The target is an archaeal Mut7-C RNAse domain-containing protein.

Target sequence: MIIADSMLGKLSRYLRMIGYEVEYMDSDKDDSYIAGLSGDNLILTRDKQLHERAKGSILIKSFDPIDQLEEIKGKLPAPRHKFMELCSICGSVLDKVEKNDNLPSYVNKEAGEIFRCNKCGKFYWDGSHTENFRKMLGRIGIEVQ

Starting binder sequence: GKEYLTADDFSPEELEELREFAQEEFSSFMKNITEEELRELVEAALLNGAKTVDEVKEYFEDF

Structure prediction before any mutation:
């Protein structure tokens, strides 16, 4: 499991899109508690003090999420899930949406498939913008399933 | 509801504002966002409940 601190919200979403199981620690967890998880988890942090306590953690220096991906890509395990298998918001498995009359007509076009998180309800459109994201991952040396 | 918004419910000025915002936000993986690419991004936001320019921008930031 990857654990990401509260300063890594966008990176956490991108890692989930790539196929990583990520626990995002939104703000109120004590550094000692988080550091105690390091034995079984990869901790990603921008907090120098947490990094010093958390054995094997990665201190991330970049602010931009794509630069952050480049910074950590050589230290990540193989992803356990396929590209866009997981909800970027909550990490639940995405379900393919069947086309029906309750959806806008542009959903029924030849453009890619639509998915929905069965827990938070967010829709994901697999189209040109996700294909561009996938191509960018390949350019920085991240292979997705 | 029963009616749904499309990208055509935004004025040309609003769509250009959204295009410029998206171009900055997605600069790492989208160069020279085309009209068709912009419409796809806007309609993805609308599918998720955005209704105004500001709500579409918020969706882009949360991508």
């Amino acid at each position: 499991m990857i654990i990401a601190d509260s300063m890594l919200g966008k990176l956490s979403r991108y890692l989930r899109m790539i196929g990583y199981e990520v626990e995002y620690m939104d703000s109120d967890k004590d550094d000692s508690y988080i550091a105690g998880l390091s034995g079984d988890n990869l901790i990603l942090t921008r907090d120098k003090q947490l990094h010093e306590r958390a054995k094997g953690s990665i201190l991330i220096k970049s602010f931009d999420p794509i630069d952050q991906l480049e910074e950590i890509k050589g230290k990540l395990p193989a992803p356990r899930h396929k590209f866009m298998e997981l909800c970027s918001i909550c990490g639940s498995v995405l379900d393919k949406v069947e086309k029906n009359d309750n959806l806008p007509s542009y959903v029924n076009k030849e453009a890619g498939e639509i998915f929905r998180c069965n827990k938070c309800g967010k829709f994901y459109w697999d189209g040109s913008h996700t294909e561009n994201f996938r191509k960018m991952l390949g350019r920085i040396g991240i292979e997705v399933q | 509801g029963k009616e749904y918004l499309t990208a055509d419910d935004f004025s040309p000025e609003e769509l250009e504002e959204l295009r410029e915002f998206a171009q900055e936000e997605f600069s790492s993986f989208m160069k020279n966002i085309t009209e068709e690419e912009l419409r796809e991004l806007v309609e993805a936001a609308l599918l998720n409940g955005a209704k105004t320019v500001d709500e579409v921008k918020e969706y882009f930031e949360d991508f």

All structures and effects here are computed rather than measured, with each effect drawn from a comparison of predicted interfaces.

## Step 1: E43H

Binder Glu43, in helix 2, packs against target Tyr106 and Trp125. E43H is predicted to render the binder more potent than its parent, the starting design. His43 keeps both contacts and hydrogen-bonds to target Glu110, probably helping by replacing a like charge with a donor. This design becomes the parent.

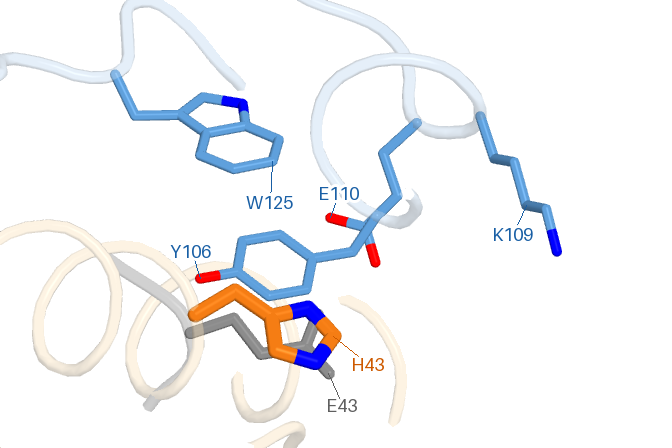
E43H with target Tyr106, Lys109, Glu110 and Trp125, showing the old side chain in gray, the new in orange and target residues in blue. Here and below, any dashes link polar atoms that lie close in one sampled model; only those that persist from model to model count as bonds in the text.

## Step 2: H43F/N48Y

Binder His43 bonds to target Glu110, while Asn48, also in helix 2, rests against target Phe123 and hydrogen-bonds to its backbone. For H43F/N48Y, predicted binding is lower. Phe43 reaches target Pro104 and Val107, displacing binder Leu47 from them, and Tyr48 shifts to target Ile89, Lys122 and Tyr124. The new packing apparently cannot repay the lost contacts, including both hydrogen bonds. The parent stays.

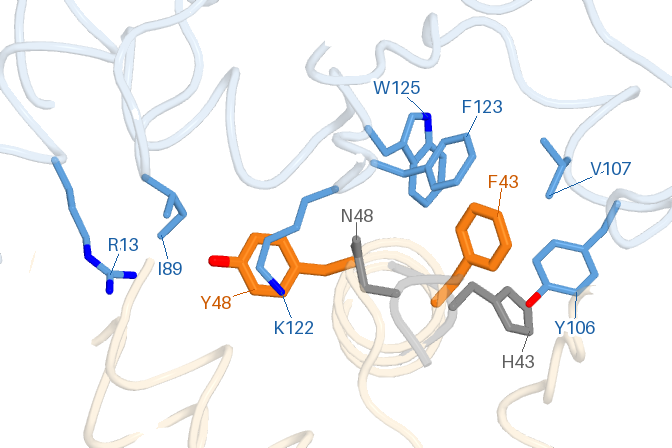
H43F/N48Y with target Ile89, Tyr106, Val107, Lys122, Phe123 and Trp125.

## Step 3: E40L/L46Y

In helix 2, binder Glu40 hydrogen-bonds to the backbone and side chains of target Ser128 and His129, and Leu46 grazes target Tyr106. Engineered into the parent, E40L/L46Y greatly loosens modelled binding and is discarded. Leu40 moves toward target Tyr106, Val107 and Glu110, and Tyr46 finds no stable partner. Losing the carboxylate's hydrogen bonds is a likely cost, although the pair confounds the two effects.

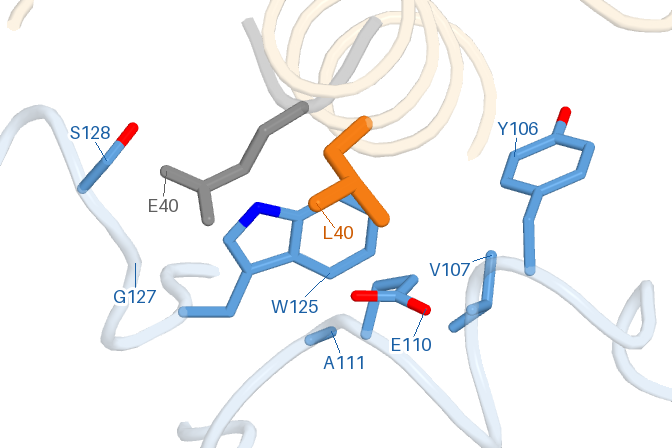
E40L with target Tyr106, Val107, Glu110, Trp125, Gly127 and Ser128.

## Step 4: N32D

Binder Asn32 lies in a loop without lasting target contact. With N32D in place, predicted binding is about the same as for the parent, which is retained. Asp32 is equally detached, so its charge probably matters little.

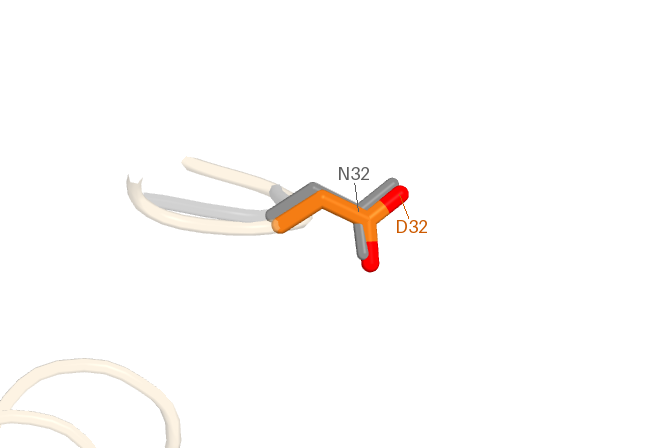
N32D, with no target residue near enough to draw.

## Step 5: H43R

Binder His43 lies against target Tyr106 and Trp125 and bonds to Glu110. There is reason to expect that H43R makes binding much weaker. Arg43 keeps these neighbors and forms a salt bridge with target Glu110, so the contacts do not explain the drop. A compact polar ring may fit better than a long, flexible chain. His43 stays.

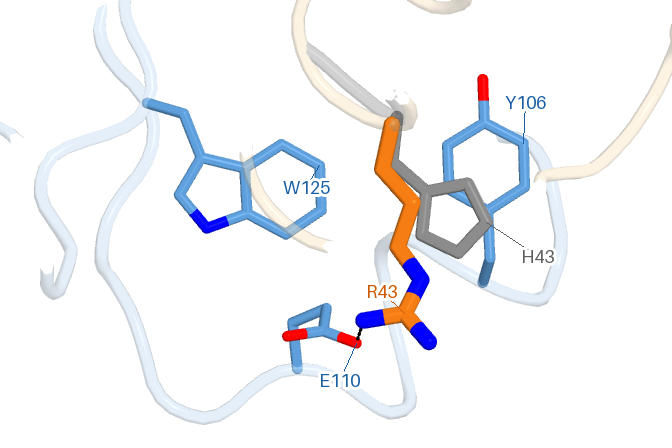
H43R with target Tyr106, Glu110 and Trp125.

## Step 6: E3K/A44L

Binder Glu3, in a loop, has no persistent target contact, and Ala44, in helix 2, only brushes target Trp125. E3K/A44L is predicted to make the binder more potent. Leu44 packs against that tryptophan, now joined by binder Leu47, while Lys3 remains unengaged. Better coverage of the indole ring is the likelier cause, though neither mutation is tested alone. Both are carried forward.

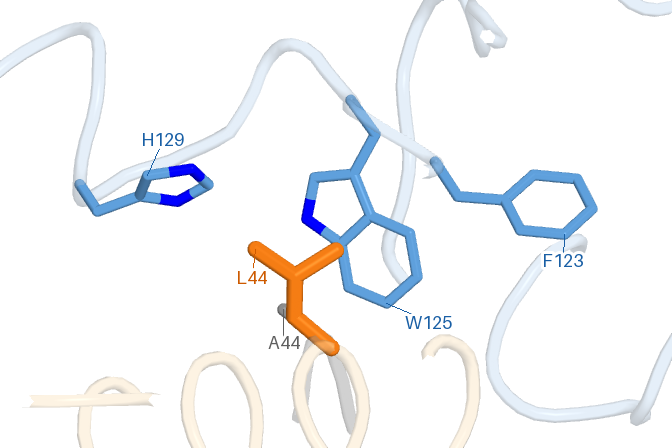
A44L with target Phe123, Trp125 and His129.

## Step 7: D54E/E61A

In helix 3, binder Asp54 is away from the target and Glu61 skims target Lys10 and Arg13. For D54E/E61A, computed binding is steady. Glu54 and Ala61 keep much the same relation to the target, suggesting that the charge at position 61 contributes little. Neither is adopted.

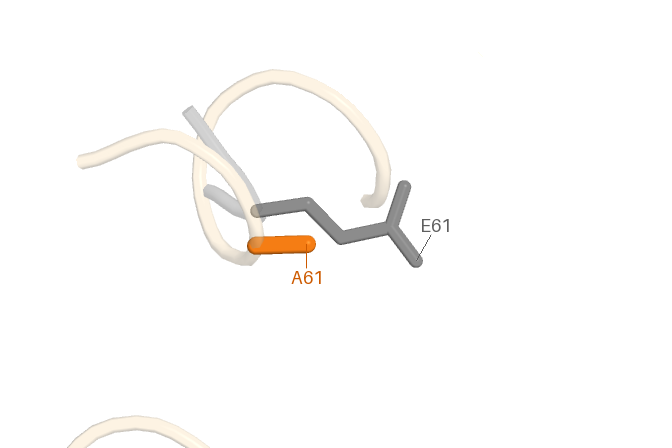
E61A, with no target residue within drawing range.

## Step 8: E17Q

Binder Glu17, in helix 1, has no regular partner on the target. Introduced into the parent, E17Q preserves predicted binding. Gln17 also lies outside the interface, which probably explains the indifference. The parent is unchanged.

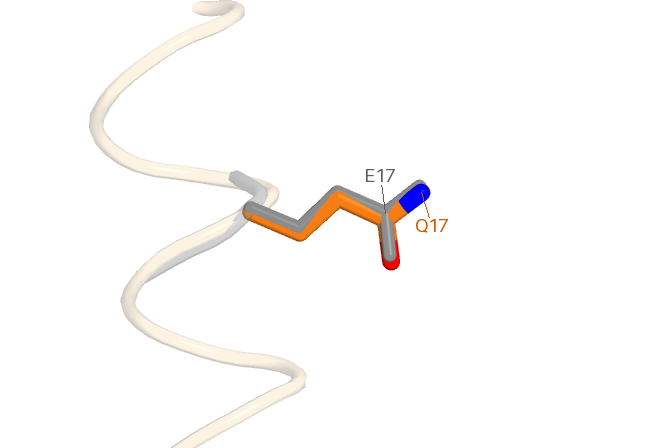
E17Q, with no target residue close enough to show.

## Step 9: R19K/E61A

Binder Arg19, in helix 1, does not engage the target, and Glu61 lies at the fringe of target Lys10 and Arg13. With R19K/E61A in place, modelled binding roughly matches the parent's. Lys19 conserves the charge without making contacts, and the Glu61 side chain again appears dispensable. The pair is not kept.

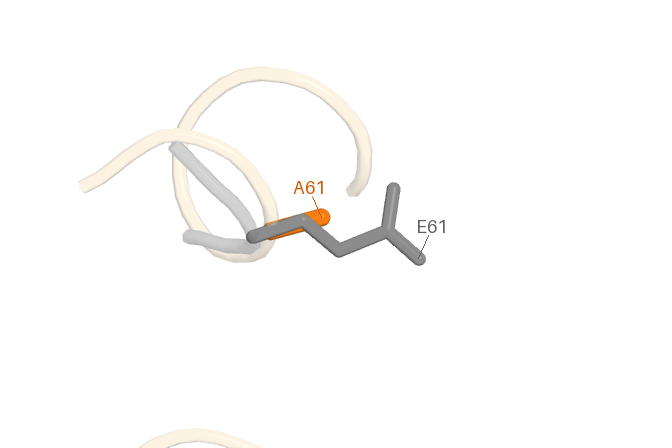
E61A, without any target residue near enough to include.

## Step 10: L46Y

Binder Leu46 makes glancing contact with target Tyr106. L46Y is expected to make binding weaker. Tyr46 gains nothing, while binder Tyr4 loses its hydrogen bonds to target Ser105 and binder Leu47 its backbone bond to target Tyr106. The bulky ring may unsettle this edge, and may have contributed to the loss in step 3. Leu46 stays.

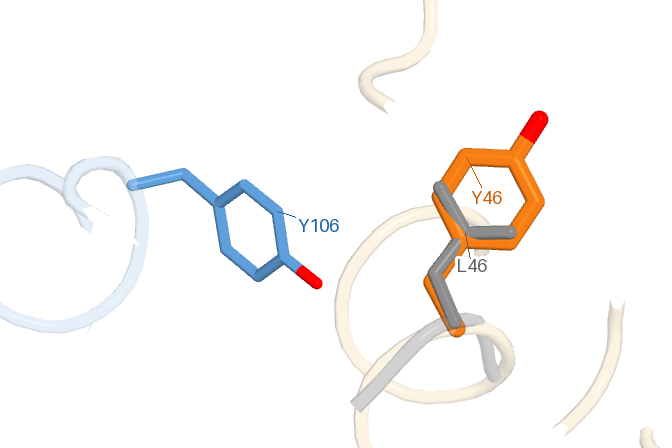
L46Y with target Tyr106.

## Step 11: L44A/N48Q

Binder Leu44 covers target Trp125, and Asn48 both packs on and bonds to target Phe123. L44A/N48Q is predicted to leave the binder less potent than the parent, which stands. Ala44 still meets the tryptophan but offers less surface. Gln48 keeps the backbone bond while its packing moves to target Lys122. Either change could loosen the fit against these aromatic residues.

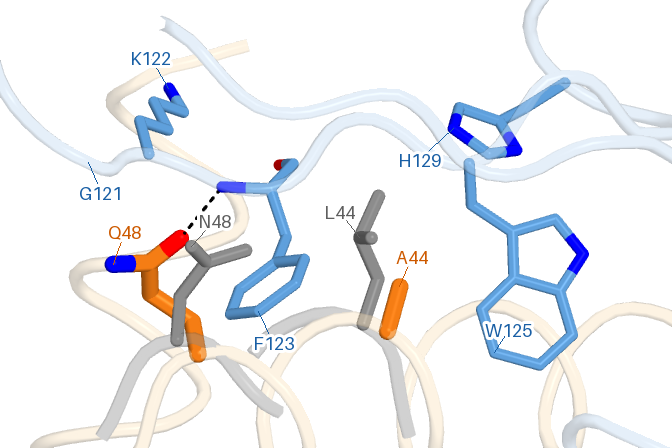
L44A/N48Q with target Gly121, Lys122, Phe123, Trp125 and His129.

## Step 12: L47M

Binder Leu47, in helix 2, nestles among target Pro104, Val107, Phe123 and Trp125, its backbone bonding to target Tyr106. For L47M, predicted binding holds steady. Met47 reproduces all these contacts, so the pocket seems to accept either medium-sized hydrophobic side chain. Leu47 is retained.

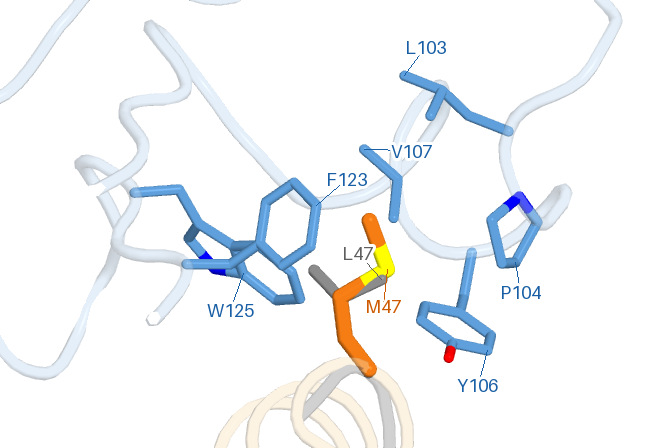
L47M with target Leu103, Pro104, Tyr106, Val107, Phe123 and Trp125.

## Step 13: E25M

Binder Glu25, in helix 1, forms a salt bridge with target Lys10. Engineered into the parent, E25M leaves computed binding about unchanged. Met25 only grazes the lysine, implying that the bridge is worth little, as is common for exposed ion pairs. Glu25 remains.

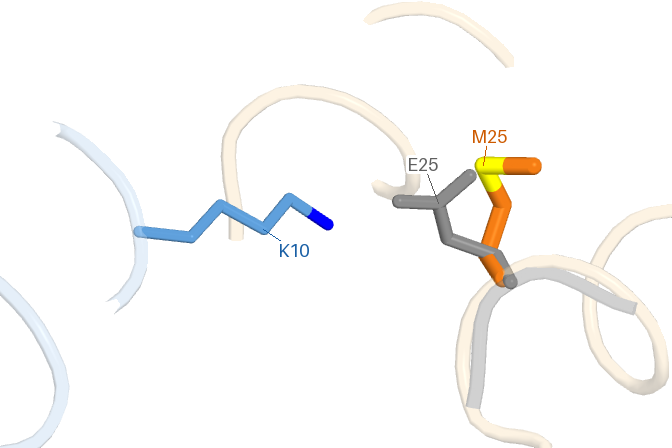
E25M with target Lys10.

## Step 14: S28G/E37Q

Binder Ser28, in a loop, bonds to target Asp64 and touches Ile66, while Glu37, in helix 2, bonds to target Asn132. With S28G/E37Q in place, predicted binding is similar to the parent's. Both hydrogen bonds disappear, as do those from binder Tyr4 to target Ser105, suggesting that none is essential. The parent stays.

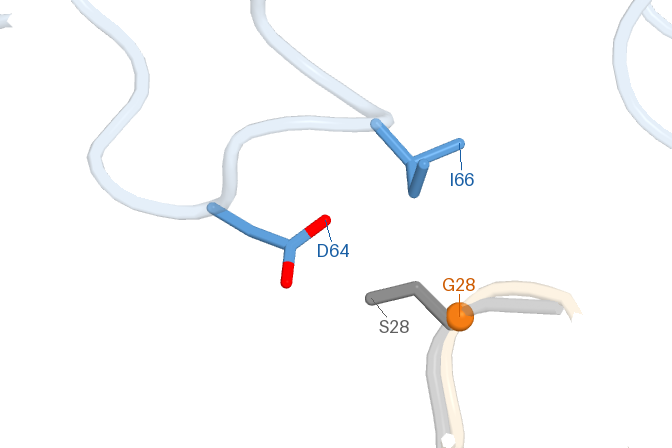
S28G with target Asp64 and Ile66.

## Step 15: F21S/S28G

Binder Phe21, in helix 1, has no sustained target contact, and Ser28 meets target Asp64 and Ile66. There is reason to expect that F21S/S28G makes binding stronger. Ser21 stays clear of the target and Gly28 only brushes target Ile66 and Met136, so the contacts do not account for the gain. The pair may let helix 1 and the following loop settle differently. It becomes the parent.

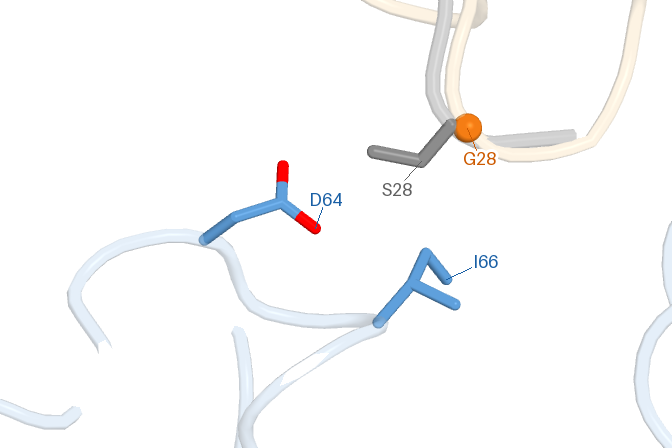
S28G beside target Asp64 and Ile66.

## Step 16: M30H/L44F

Binder Met30, in a loop, lies against target His129 and Asn132, and Leu44 against target Trp125. M30H/L44F is predicted to render the binder far less potent and is discarded. His30 adds a hydrogen bond to target Asn132 and Phe44 spreads across target Phe123, Tyr124 and Trp125, but binder Tyr4 loses its hold on target Pro104 and Ser105. Phenylalanine may be too bulky here, although His30 could share responsibility.

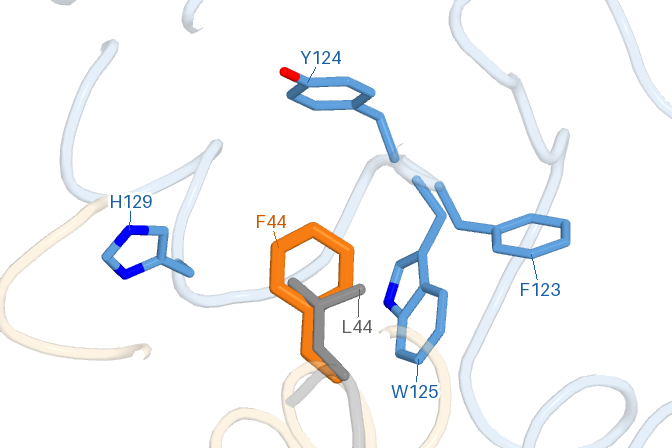
L44F with target Phe123, Tyr124, Trp125 and His129.

## Final design

The best design comes from step 15 and carries E3K/F21S/S28G/E43H/A44L. Its interface is confidently modelled, and it is predicted to bind far better than the starting design.

Final binder sequence: GKKYLTADDFSPEELEELRESAQEEFSGFMKNITEEELRELVHLALLNGAKTVDEVKEYFEDF

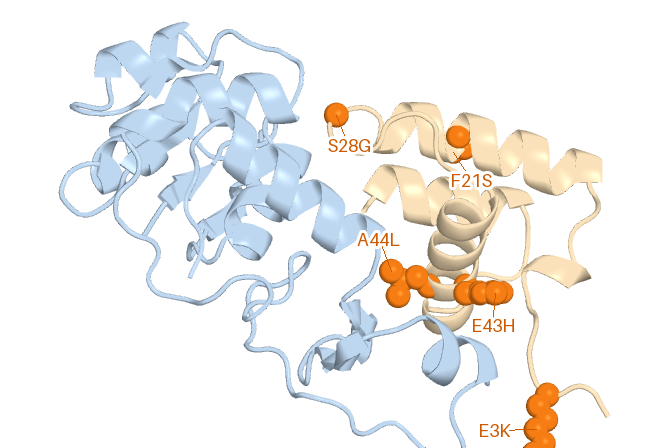
The final complex, with the target in pale blue, the binder in pale orange and side chains that differ from the start as orange spheres.

## What the predictions favor

The predictions favor a helix 2 that fits closely around target Trp125. Leucine at binder position 44 covers the ring, and leucine or methionine at 47 fills the hydrophobic pocket it forms with target Pro104, Val107 and Phe123. Polar residues flank this core: binder Glu40 bonds to target Trp125 and Ser128, His43 to target Glu110, and Asn48 to the backbone of target Phe123.

Beyond that helix, binder Tyr4 meets target Pro104 through Tyr106, and binder Phe29 and Met30 cover the target helix bearing His129, Asn132, Phe133 and Met136. Tyr4 and Phe29 are never varied, so their preferences remain unknown. The acidic side chains at binder positions 25 and 61 appear optional.

The predictions disfavor arginine at binder position 43 and tyrosine at 46. On the weaker evidence of paired mutations, they also disfavor leucine at 40, histidine at 30, phenylalanine at 43, alanine or phenylalanine at 44, and larger residues at 48. This target seems to reward side chains of matched size that keep the central hydrogen bonds more than it rewards added bulk or salt bridges.